The site on this bacterial alpha/beta hydrolase poses a mixed chemical problem. An exposed strand offers backbone hydrogen bonds, while the helical surface beside it sets greasy leucines among charged arginines. A binder has to suit both at once.

Target sequence: MAGEPRLETTVHVAGGSFGGDGPDSLRNPALYIGGDEDFATANMERDYTNTDVPVWFNVLDDTDHIYATRNGRHLITAWLRWHLADEEFRRTEDFLSPDCTFCGLGEVRHKNW

Starting design, a 63-residue minibinder: MHTTEEKIQAIDLLLEELEEKGLYGPLDIHVYDDDSIDADLSESESKKNEKAKRILKDILKSL

Predicted starting complex, target first:
Amino acid sequence: MAGEPRLETTVHVAGGSFGGDGPDSLRNPALYIGGDEDFATANMERDYTNTDVPVWFNVLDDTDHIYATRNGRHLITAWLRWHLADEEFRRTEDFLSPDCTFCGLGEVRHKNW
Amino acid sequence: MHTTEEKIQAIDLLLEELEEKGLYGPLDIHVYDDDSIDADLSESESKKNEKAKRILKDILKSL
């Protein structure tokens, strides 16, 4: 609790770590948003495989490298309301249930919850 | 210094401004347990830019 600031959560859009060090700093839940038409999504899949924290990853339908941030805007905001604003109903309704709000945006995977 | 609502609003405004300016690429948002937030936009493995970080800083100053 005391000491240096620690990451509470992270959001990663349109690419994974370039240096291979992205998962090294993760201690808390992470959100990944990629595009199904973005070749950078492969880096995100690698980082997803290598992380051991709770993680949620959506590869958005019909989304390229340029539009991933726009197409994921509301997903990012809902994530922050869950983790920063303590809107805990979003855990199930927006993210982790089989028919979650954001499940229809693309292919979802998650682990370590 | 900022409320949780202001931090969420700042990120939403950042995302809107990135779209308006045509700034894209890998985006990383870091939220720390001391309530600070940071954003990084990357161009390549060996080259990063400060545009998202600067935009977020300016937004937070305006709130």
């Amino acid at each position: 609790m005391a000491g240096e600031p620690r990451l509470e959560t992270t959001v990663h859009v349109a690419g994974g770590s370039f240096g291979g060090d992205g998962p090294d700093s993760l201690r808390n839940p992470a959100l990944y948003i990629g595009g199904d038409e973005d070749f950078a999504t492969a880096n995100m899949e690698r980082d997803y495989t290598n992380t051991d924290v709770p993680v949620w990853f959506n590869v958005l339908d019909d989304t390229d490298h340029i539009y991933a941030t726009r197409n994921g805007r509301h997903l990012i905001t809902a994530w922050l309301r869950w983790h920063l604003a303590d809107e805990e109903f979003r855990r199930t309704e927006d993210f982790l249930s089989p028919d979650c709000t954001f499940c229809g945006l693309g292919e979802v995977r998650h682990k370590n919850w | 210094m900022h409320t949780t609502e202001e931090k969420i609003q700042a990120i939403d405004l950042l995302l809107e401004e990135l779209e308006e300016k045509g700034l894209y690429g890998p985006l990383d948002i870091h939220v720390y347990d001391d309530d600070s937030i940071d954003a990084d936009l990357s161009e390549s493995e060996s080259k990063k830019n400060e545009k998202a970080k600067r935009i977020l800083k300016d937004i937070l100053k305006s709130l």

The binder lays its first strand along the target's strand and its first helix against the helical surface. All structures and changes in binding described here are computed, not measured. Each round makes substitutions in the binder's running best.

## Round 1: Helix and strand

Q: Binder D12 forms a salt bridge with target R73. On the binder's strand, L27 pairs its backbone with target V13, and I29 pairs with and rests on V11. What does D12E+L27F+I29E do?

A: It comes out far behind in the prediction, with no reliable placement on the target. Burying a charge at 29 may disrupt the strand pairing, though the substitutions cannot be separated.

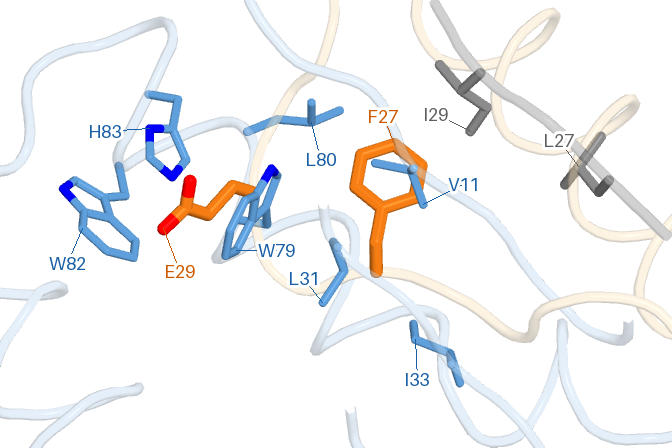
I29E and L27F overlaid on the earlier pose near target V11 and L80, with old side chains gray, new ones orange and target residues blue. Here and below, any dashes link polar atoms that lie close in one sampled model; the discussion ignores those that don't recur across predictions.

## Round 2: The loops

Q: In the binder's loops, Y24 touches target H65 and I66, D34 touches P5, and E45 touches F18. How does Y24H+D34E+E45M fare?

A: Predicted binding is reduced. H24 keeps only target I66, and E34 and M45 find no lasting partner. Thinner contact around the rim is a plausible cause.

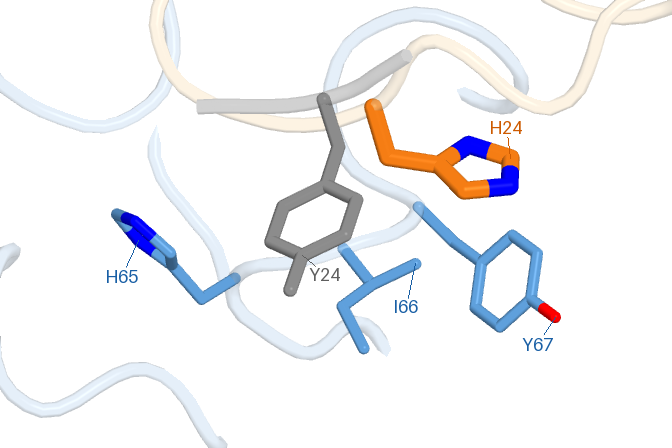
Y24H beside target H65, I66 and Y67.

## Round 3: Mid-strand

Q: Binder I29 lies on target V11, while V31 pairs with the backbone of E8 and T9 and nestles against T9 and L84. What follows from I29L+V31E?

A: The variant is much less likely to bind, by the model, and has no dependable pose. Both substitutions remove β-branched residues, which suit strands, and glutamate probably sits poorly against target L84.

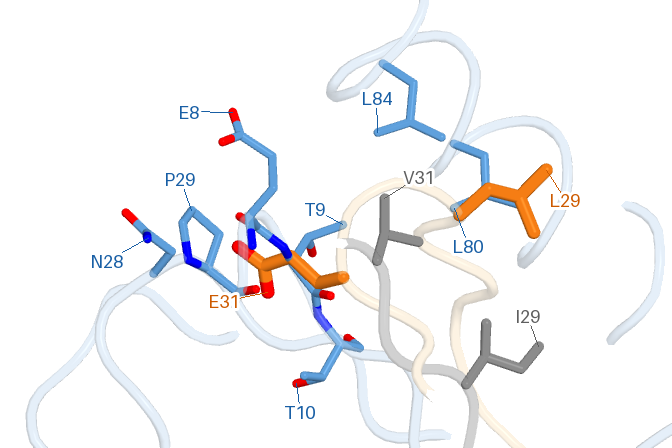
V31E and I29L overlaid on the earlier pose near target T9 and L84.

## Round 4: Positions 32 and 44

Q: Binder Y32 covers target P5, R6 and L7, and loop residue S44 grazes F18. What about Y32K+S44E?

A: This pair falls behind in the prediction. K32 reaches only target L7, and E44 has no regular contact. Lysine probably cannot replace the ring's broad surface, and it brings positive charge near target R6.

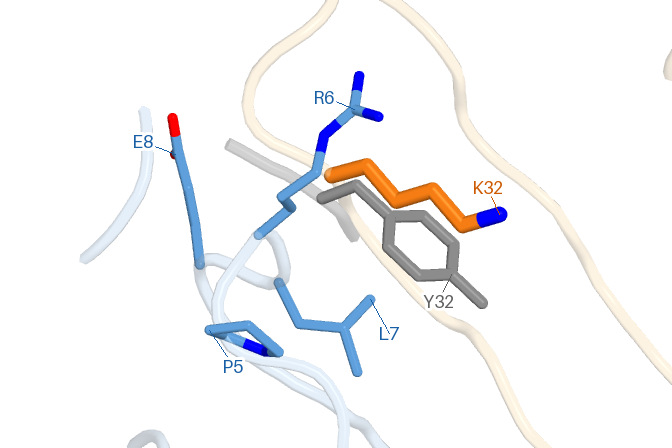
Y32K beside target P5, R6 and L7.

## Round 5: Two glutamates

Q: Binder E19, on the first helix, leans on target R70, while loop residue E43 has no steady partner. What does E19A+E43D do?

A: Predicted binding is improved, and this becomes the running best. A19 still touches target R70 and adds a hydrogen bond through its own backbone; D43 remains unengaged. The small, helix-friendly alanine may allow a closer approach, but neither substitution is tested alone.

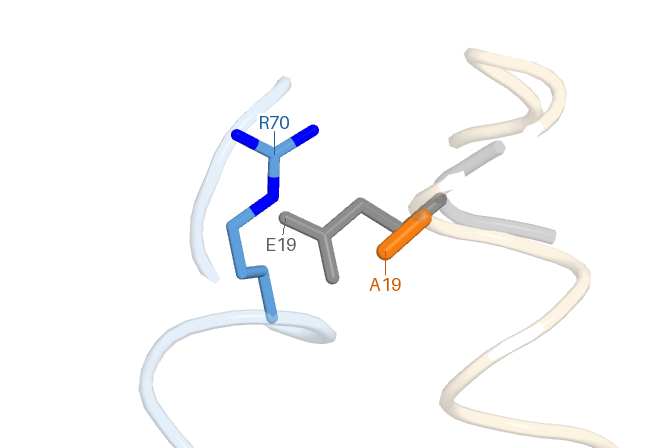
E19A beside target R70.

## Round 6: Positions 5 and 24

Q: Binder E5, early in the helix, forms a salt bridge with target R81, and Y24 touches H65 and I66. How does E5D+Y24H compare?

A: By the model, it is less likely to bind. D5 keeps the bridge, but H24 lets go of target H65, and binder A19 loses its hydrogen bond. These losses may contribute, without showing that either substitution is harmful in itself.

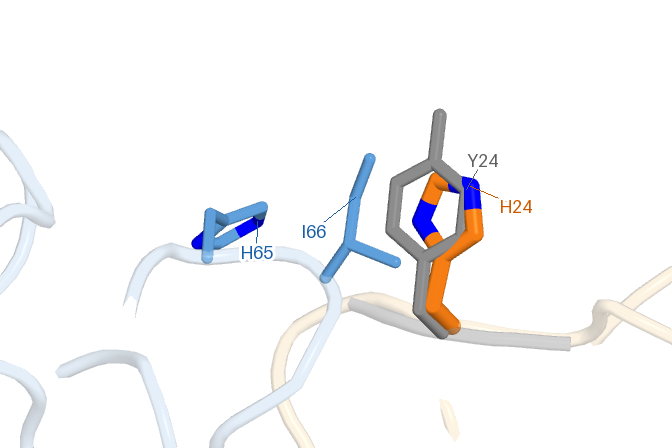
Y24H beside target H65 and I66.

## Round 7: Along the strand

Q: Binder L27 and I29 pair with target V13 and V11. Just beyond the strand, D33 hydrogen-bonds to the backbone of target R6 and lies against that residue. What comes of L27F+I29M+D33Y?

A: Predicted binding drops sharply, despite added contacts. F27 reaches target V13, T69 and I76, M29 reaches L80, and Y33 gains L7, E8 and a hydrogen bond to N28. Meanwhile binder Y24 and P26 lose target H65 and G15, respectively, suggesting that the added bulk displaces their loop.

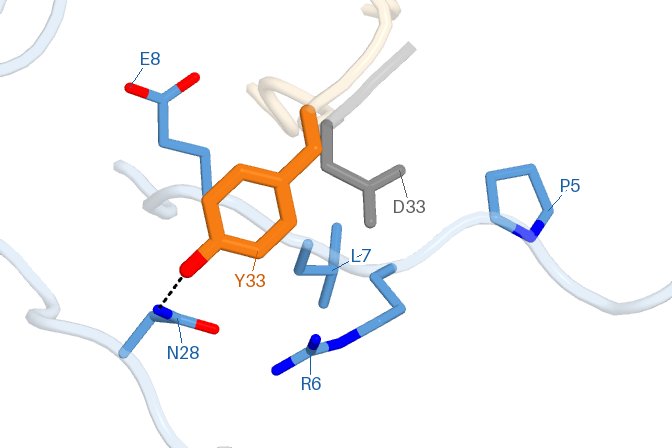
D33Y beside target R6, L7, E8 and N28.

## Round 8: Two helices

Q: Binder D12 bridges to target R73, and S46, on the second helix, touches F18. What is the effect of D12W+S46D?

A: Predicted binding is essentially unchanged, so the running best stays. W12 lies against target R73 and H74, and D46 still meets F18. The ring's packing may offset the lost bridge, or the bridge may matter little.

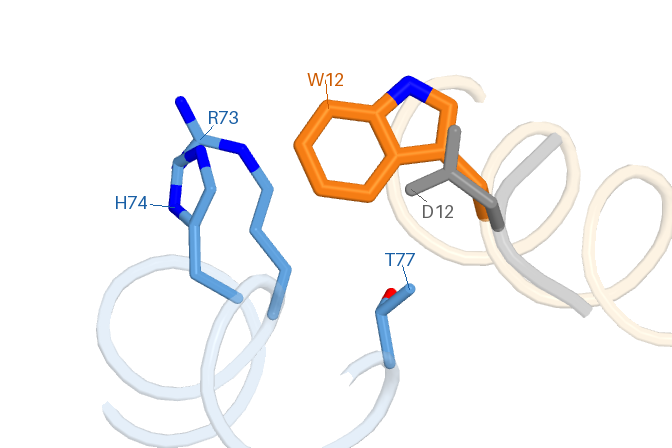
D12W beside target R73, H74 and T77.

## Round 9: Before the strand

Q: Binder L14, in the helix, makes no regular target contact. In the next loop, Y24 touches target H65 and I66, and P26 touches A14, G15 and H65. How does L14F+Y24H+P26Q fare?

A: It comes out ahead in the prediction and is carried forward. H24 hydrogen-bonds to the backbone of target I66, Q26 lies along A14, G15 and G16, and binder D43 gains a hydrogen bond to H65. F14 stays off the target, while binder A19 loses its hydrogen bond and I29 its packing. Y24H also featured in rounds 2 and 6, so context seems to matter: perhaps removing proline lets the loop settle differently.

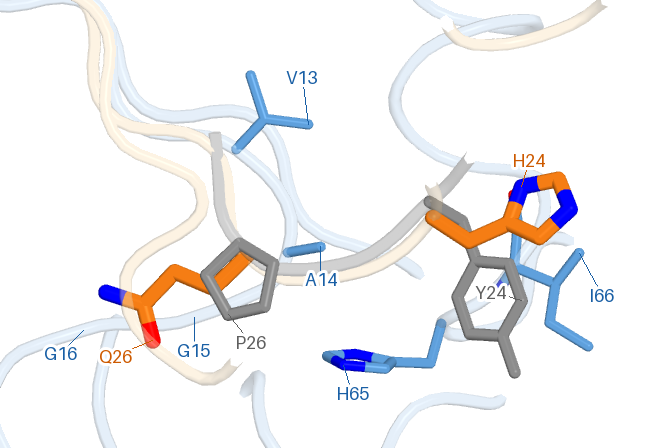
P26Q and Y24H beside target A14, G15, G16, H65 and I66.

## Round 10: Positions 12, 27 and 33

Q: Binder D12 bridges to target R73, L27 pairs with V13, and D33 bonds to the backbone of R6 while touching R6 and E8. What does D12E+L27G+D33N do?

A: The model rates it far less likely to bind. E12 only brushes target T77, and N33 loses E8 and the side-chain bond to R6. G27 still pairs with target V13, but glycine's flexibility may loosen the strand.

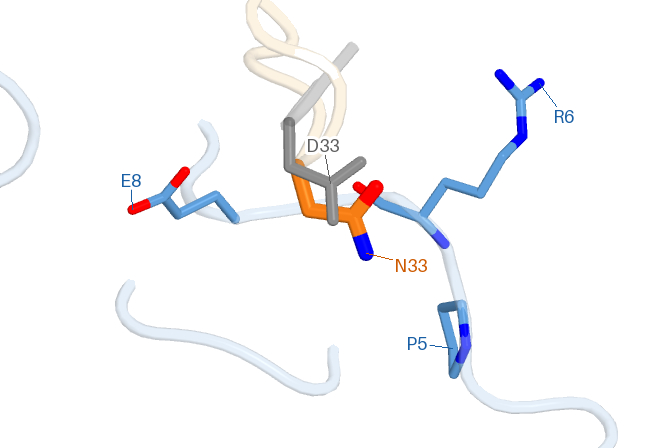
D33N beside target P5, R6 and E8.

## Round 11: The start of the strand

Q: Binder Q26 lies along target A14, G15 and G16, and L27 pairs with V13. What about Q26E+L27F?

A: The pair lands well behind in the prediction. E26 loses target G16, while F27 adds packing on V13 and T69. Every variant carrying F27 does poorly, which suggests the ring is too bulky, although the new charge at 26 could also cost something.

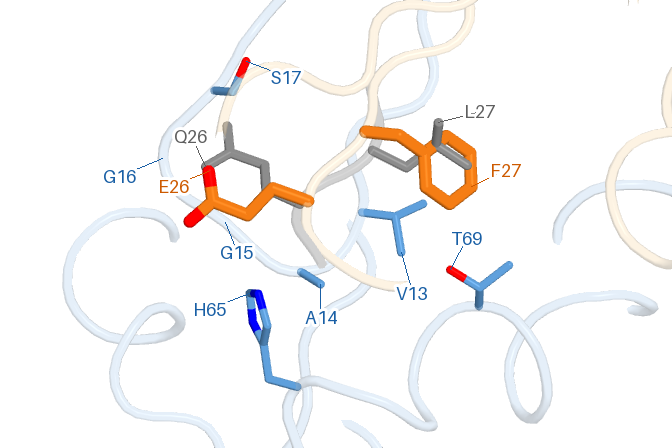
Q26E and L27F beside target V13, A14, G15, G16 and T69.

## Round 12: Two serines

Q: On the binder's helix, T4 rests on target L84 and A85, and D12 bridges to R73. What follows from T4S+D12S?

A: The prediction is about level, and the running best is kept. S4 gives up target A85 but hydrogen-bonds to the backbone of L84, and S12 just skims T77. As in round 8, the bridge from position 12 looks dispensable.

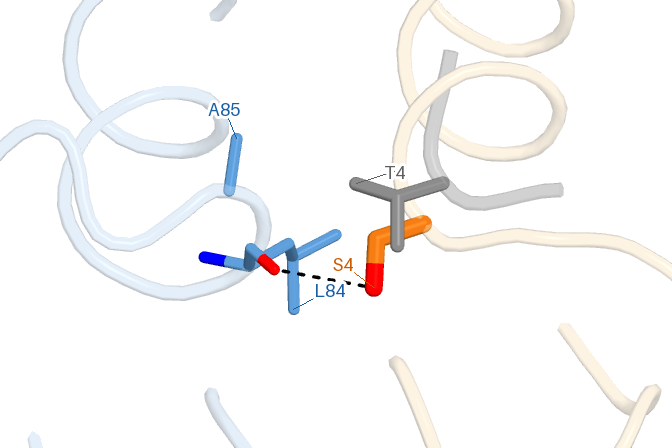
T4S beside target L84 and A85.

## Round 13: Mid-helix

Q: Binder I11 sits against target L80, and D12 bridges to R73. How does I11M+D12Q compare?

A: Predicted binding is reduced. M11 still meets target L80, Q12 shifts to T77, and binder H24 loses its hydrogen bond. Since position 12 can do without its bridge, the more flexible methionine is a reasonable suspect, though unproven.

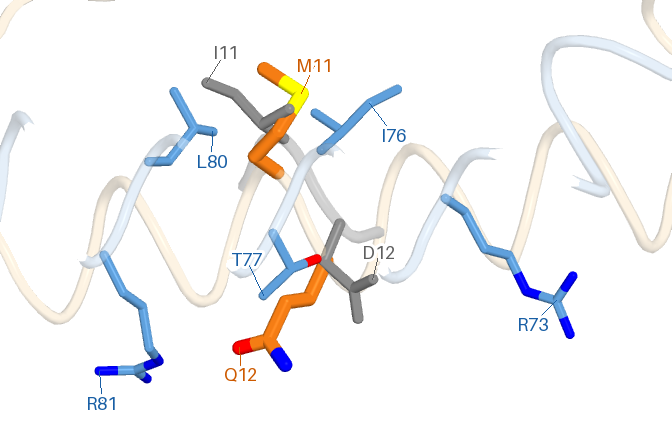
D12Q and I11M beside target R73, T77 and L80.

## Round 14: The start of the helix

Q: Binder T4 rests on target L84 and A85, and E5 bridges to R81. What does T4A+E5D do?

A: This variant is more likely to bind, by the model, and takes over as the running best. A4 and D5 keep the same partners, and binder D12 now also touches target T77. Shorter side chains may seat the helix more closely, but E5D also featured in round 6, so the credit is uncertain.

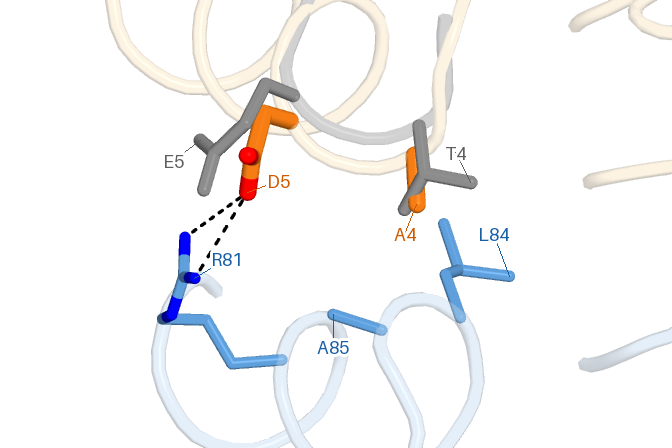
T4A and E5D beside target R81, L84 and A85.

## Round 15: Positions 2, 16 and 34

Q: Binder H2, near the chain's start, has no steady partner. E16 lies against target R73 in a salt bridge, and D34 touches P5. What comes of H2F+E16Q+D34N?

A: Predicted binding barely moves, and nothing is carried forward. F2 stays unengaged, Q16 touches target R73 without the bridge, and N34 keeps P5. Similar shape seems to be enough at 16 and 34.

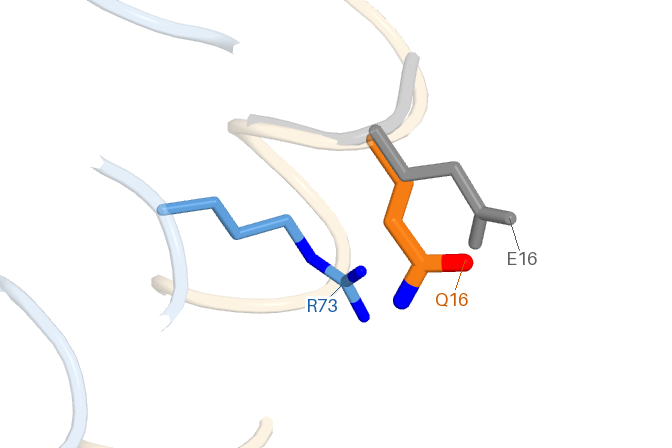
E16Q beside target R73.

## Round 16: Positions 12, 29 and 33

Q: Binder D12 engages target R73 and T77, I29 pairs with V11, and D33 bonds to R6 and touches E8. How does D12R+I29V+D33E fare?

A: It comes out behind in the prediction. V29 and E33 keep their backbone pairing, though E33 lacks the side-chain bond to target R6. R12 scarcely reaches target T77, and binder E16 loses R73 altogether. Repulsion between binder R12 and target R73 may be responsible.

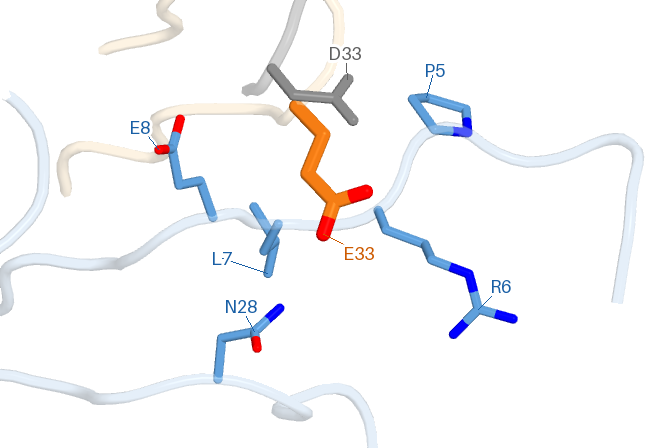
D33E beside target R6, L7 and E8.

## Round 17: Positions 8 and 33

Q: Binder I8, on the helix, sits among target T77, L80, R81 and L84, while D33 bonds to R6 and touches E8. What about I8S+D33L?

A: Predicted binding is greatly reduced. S8 only grazes target L80, R81 and A85, whereas L33 retains its backbone pairing and packing. Emptying a hydrophobic hollow with a small polar residue is the likelier cause.

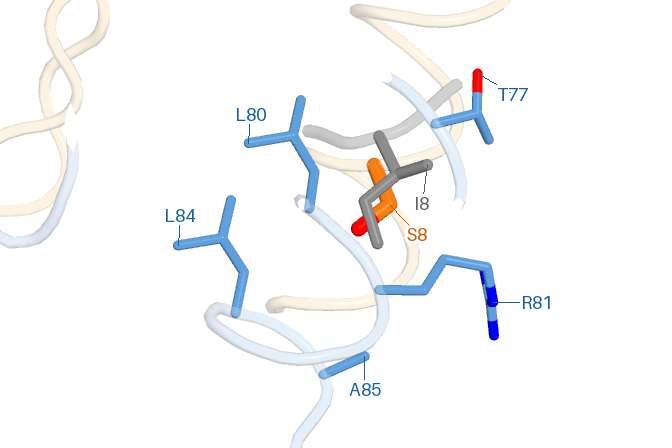
I8S beside target T77, L80, R81 and L84.

## Round 18: Positions 4 and 34

Q: Binder A4 rests on target L84 and A85, and D34 touches P5. What follows from A4M+D34V?

A: The variant trails far behind in the prediction. M4 keeps only target L84, V34 still touches P5, and binder D12 and V31 lose T77 and T9, respectively. Methionine may prop the helix away from the surface, though valine could share the blame.

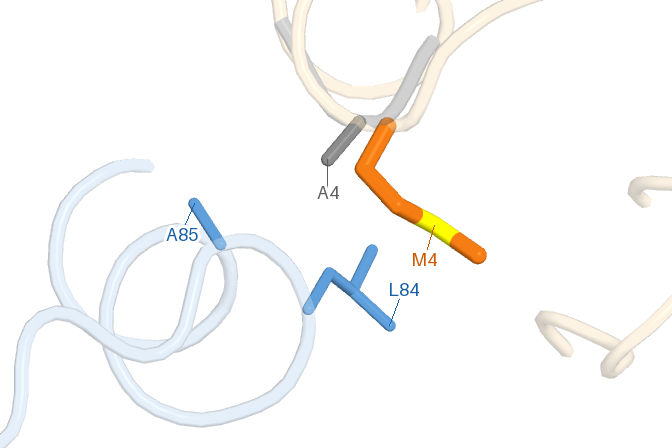
A4M beside target L84 and A85.

## Round 19: Loops flanking the strand

Q: Binder H24 touches target I66 and bonds to its backbone, while D33 bonds to R6 and touches E8. What does H24I+D33Y do?

A: Predicted binding is about the same, so the running best stands. I24 still touches target I66, and Y33 adds L7. Both side-chain hydrogen bonds are gone, so these appear replaceable, and round 7's decline more likely came from its strand substitutions.

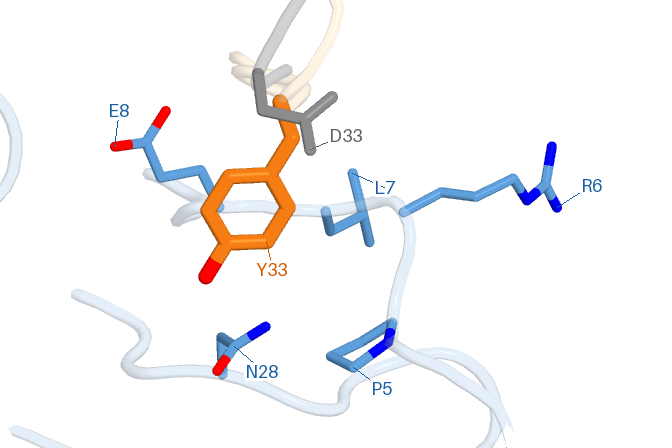
D33Y beside target R6, L7 and E8.

## The resulting design

The best design comes from round 14 and carries T4A+E5D+L14F+E19A+Y24H+P26Q+E43D. It is far ahead of the start in predicted binding, with a confidently modelled interface.

Final sequence: MHTADEKIQAIDLFLEELAEKGLHGQLDIHVYDDDSIDADLSDSESKKNEKAKRILKDILKSL

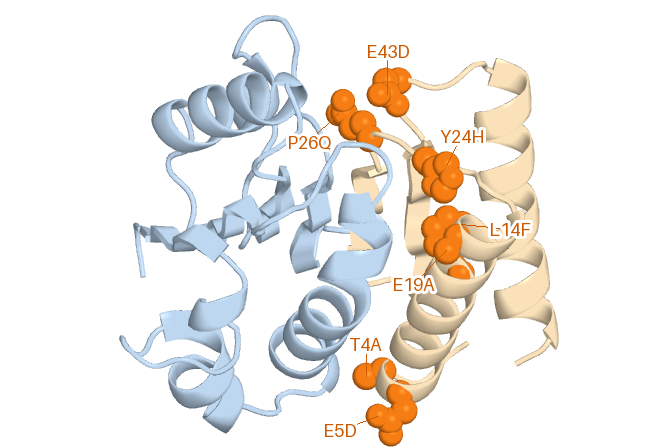
The whole final complex, with the target pale blue, the binder pale orange and side chains that differ from the start as orange spheres.

The predictions favor a binder strand paired along target R6 to V13, with leucine at binder position 27, isoleucine at 29, valine at 31 and an aromatic ring at 32. On the binder's helix, they favor hydrophobic I8, I11 and L15 against the target surface from I76 to L84, small residues at 4 and 19, and an acid at 5 facing target R81. In the loop before the strand, they favor H24 with Q26. Binder positions 12, 16, 24 and 33 allow some variety.

Since substitutions always come in groups, the cautions are inferences too. The predictions argue against charge at binder 29 or 31, phenylalanine or glycine at 27, a small polar residue at 8, bulk at 4, and positive charge facing target R73.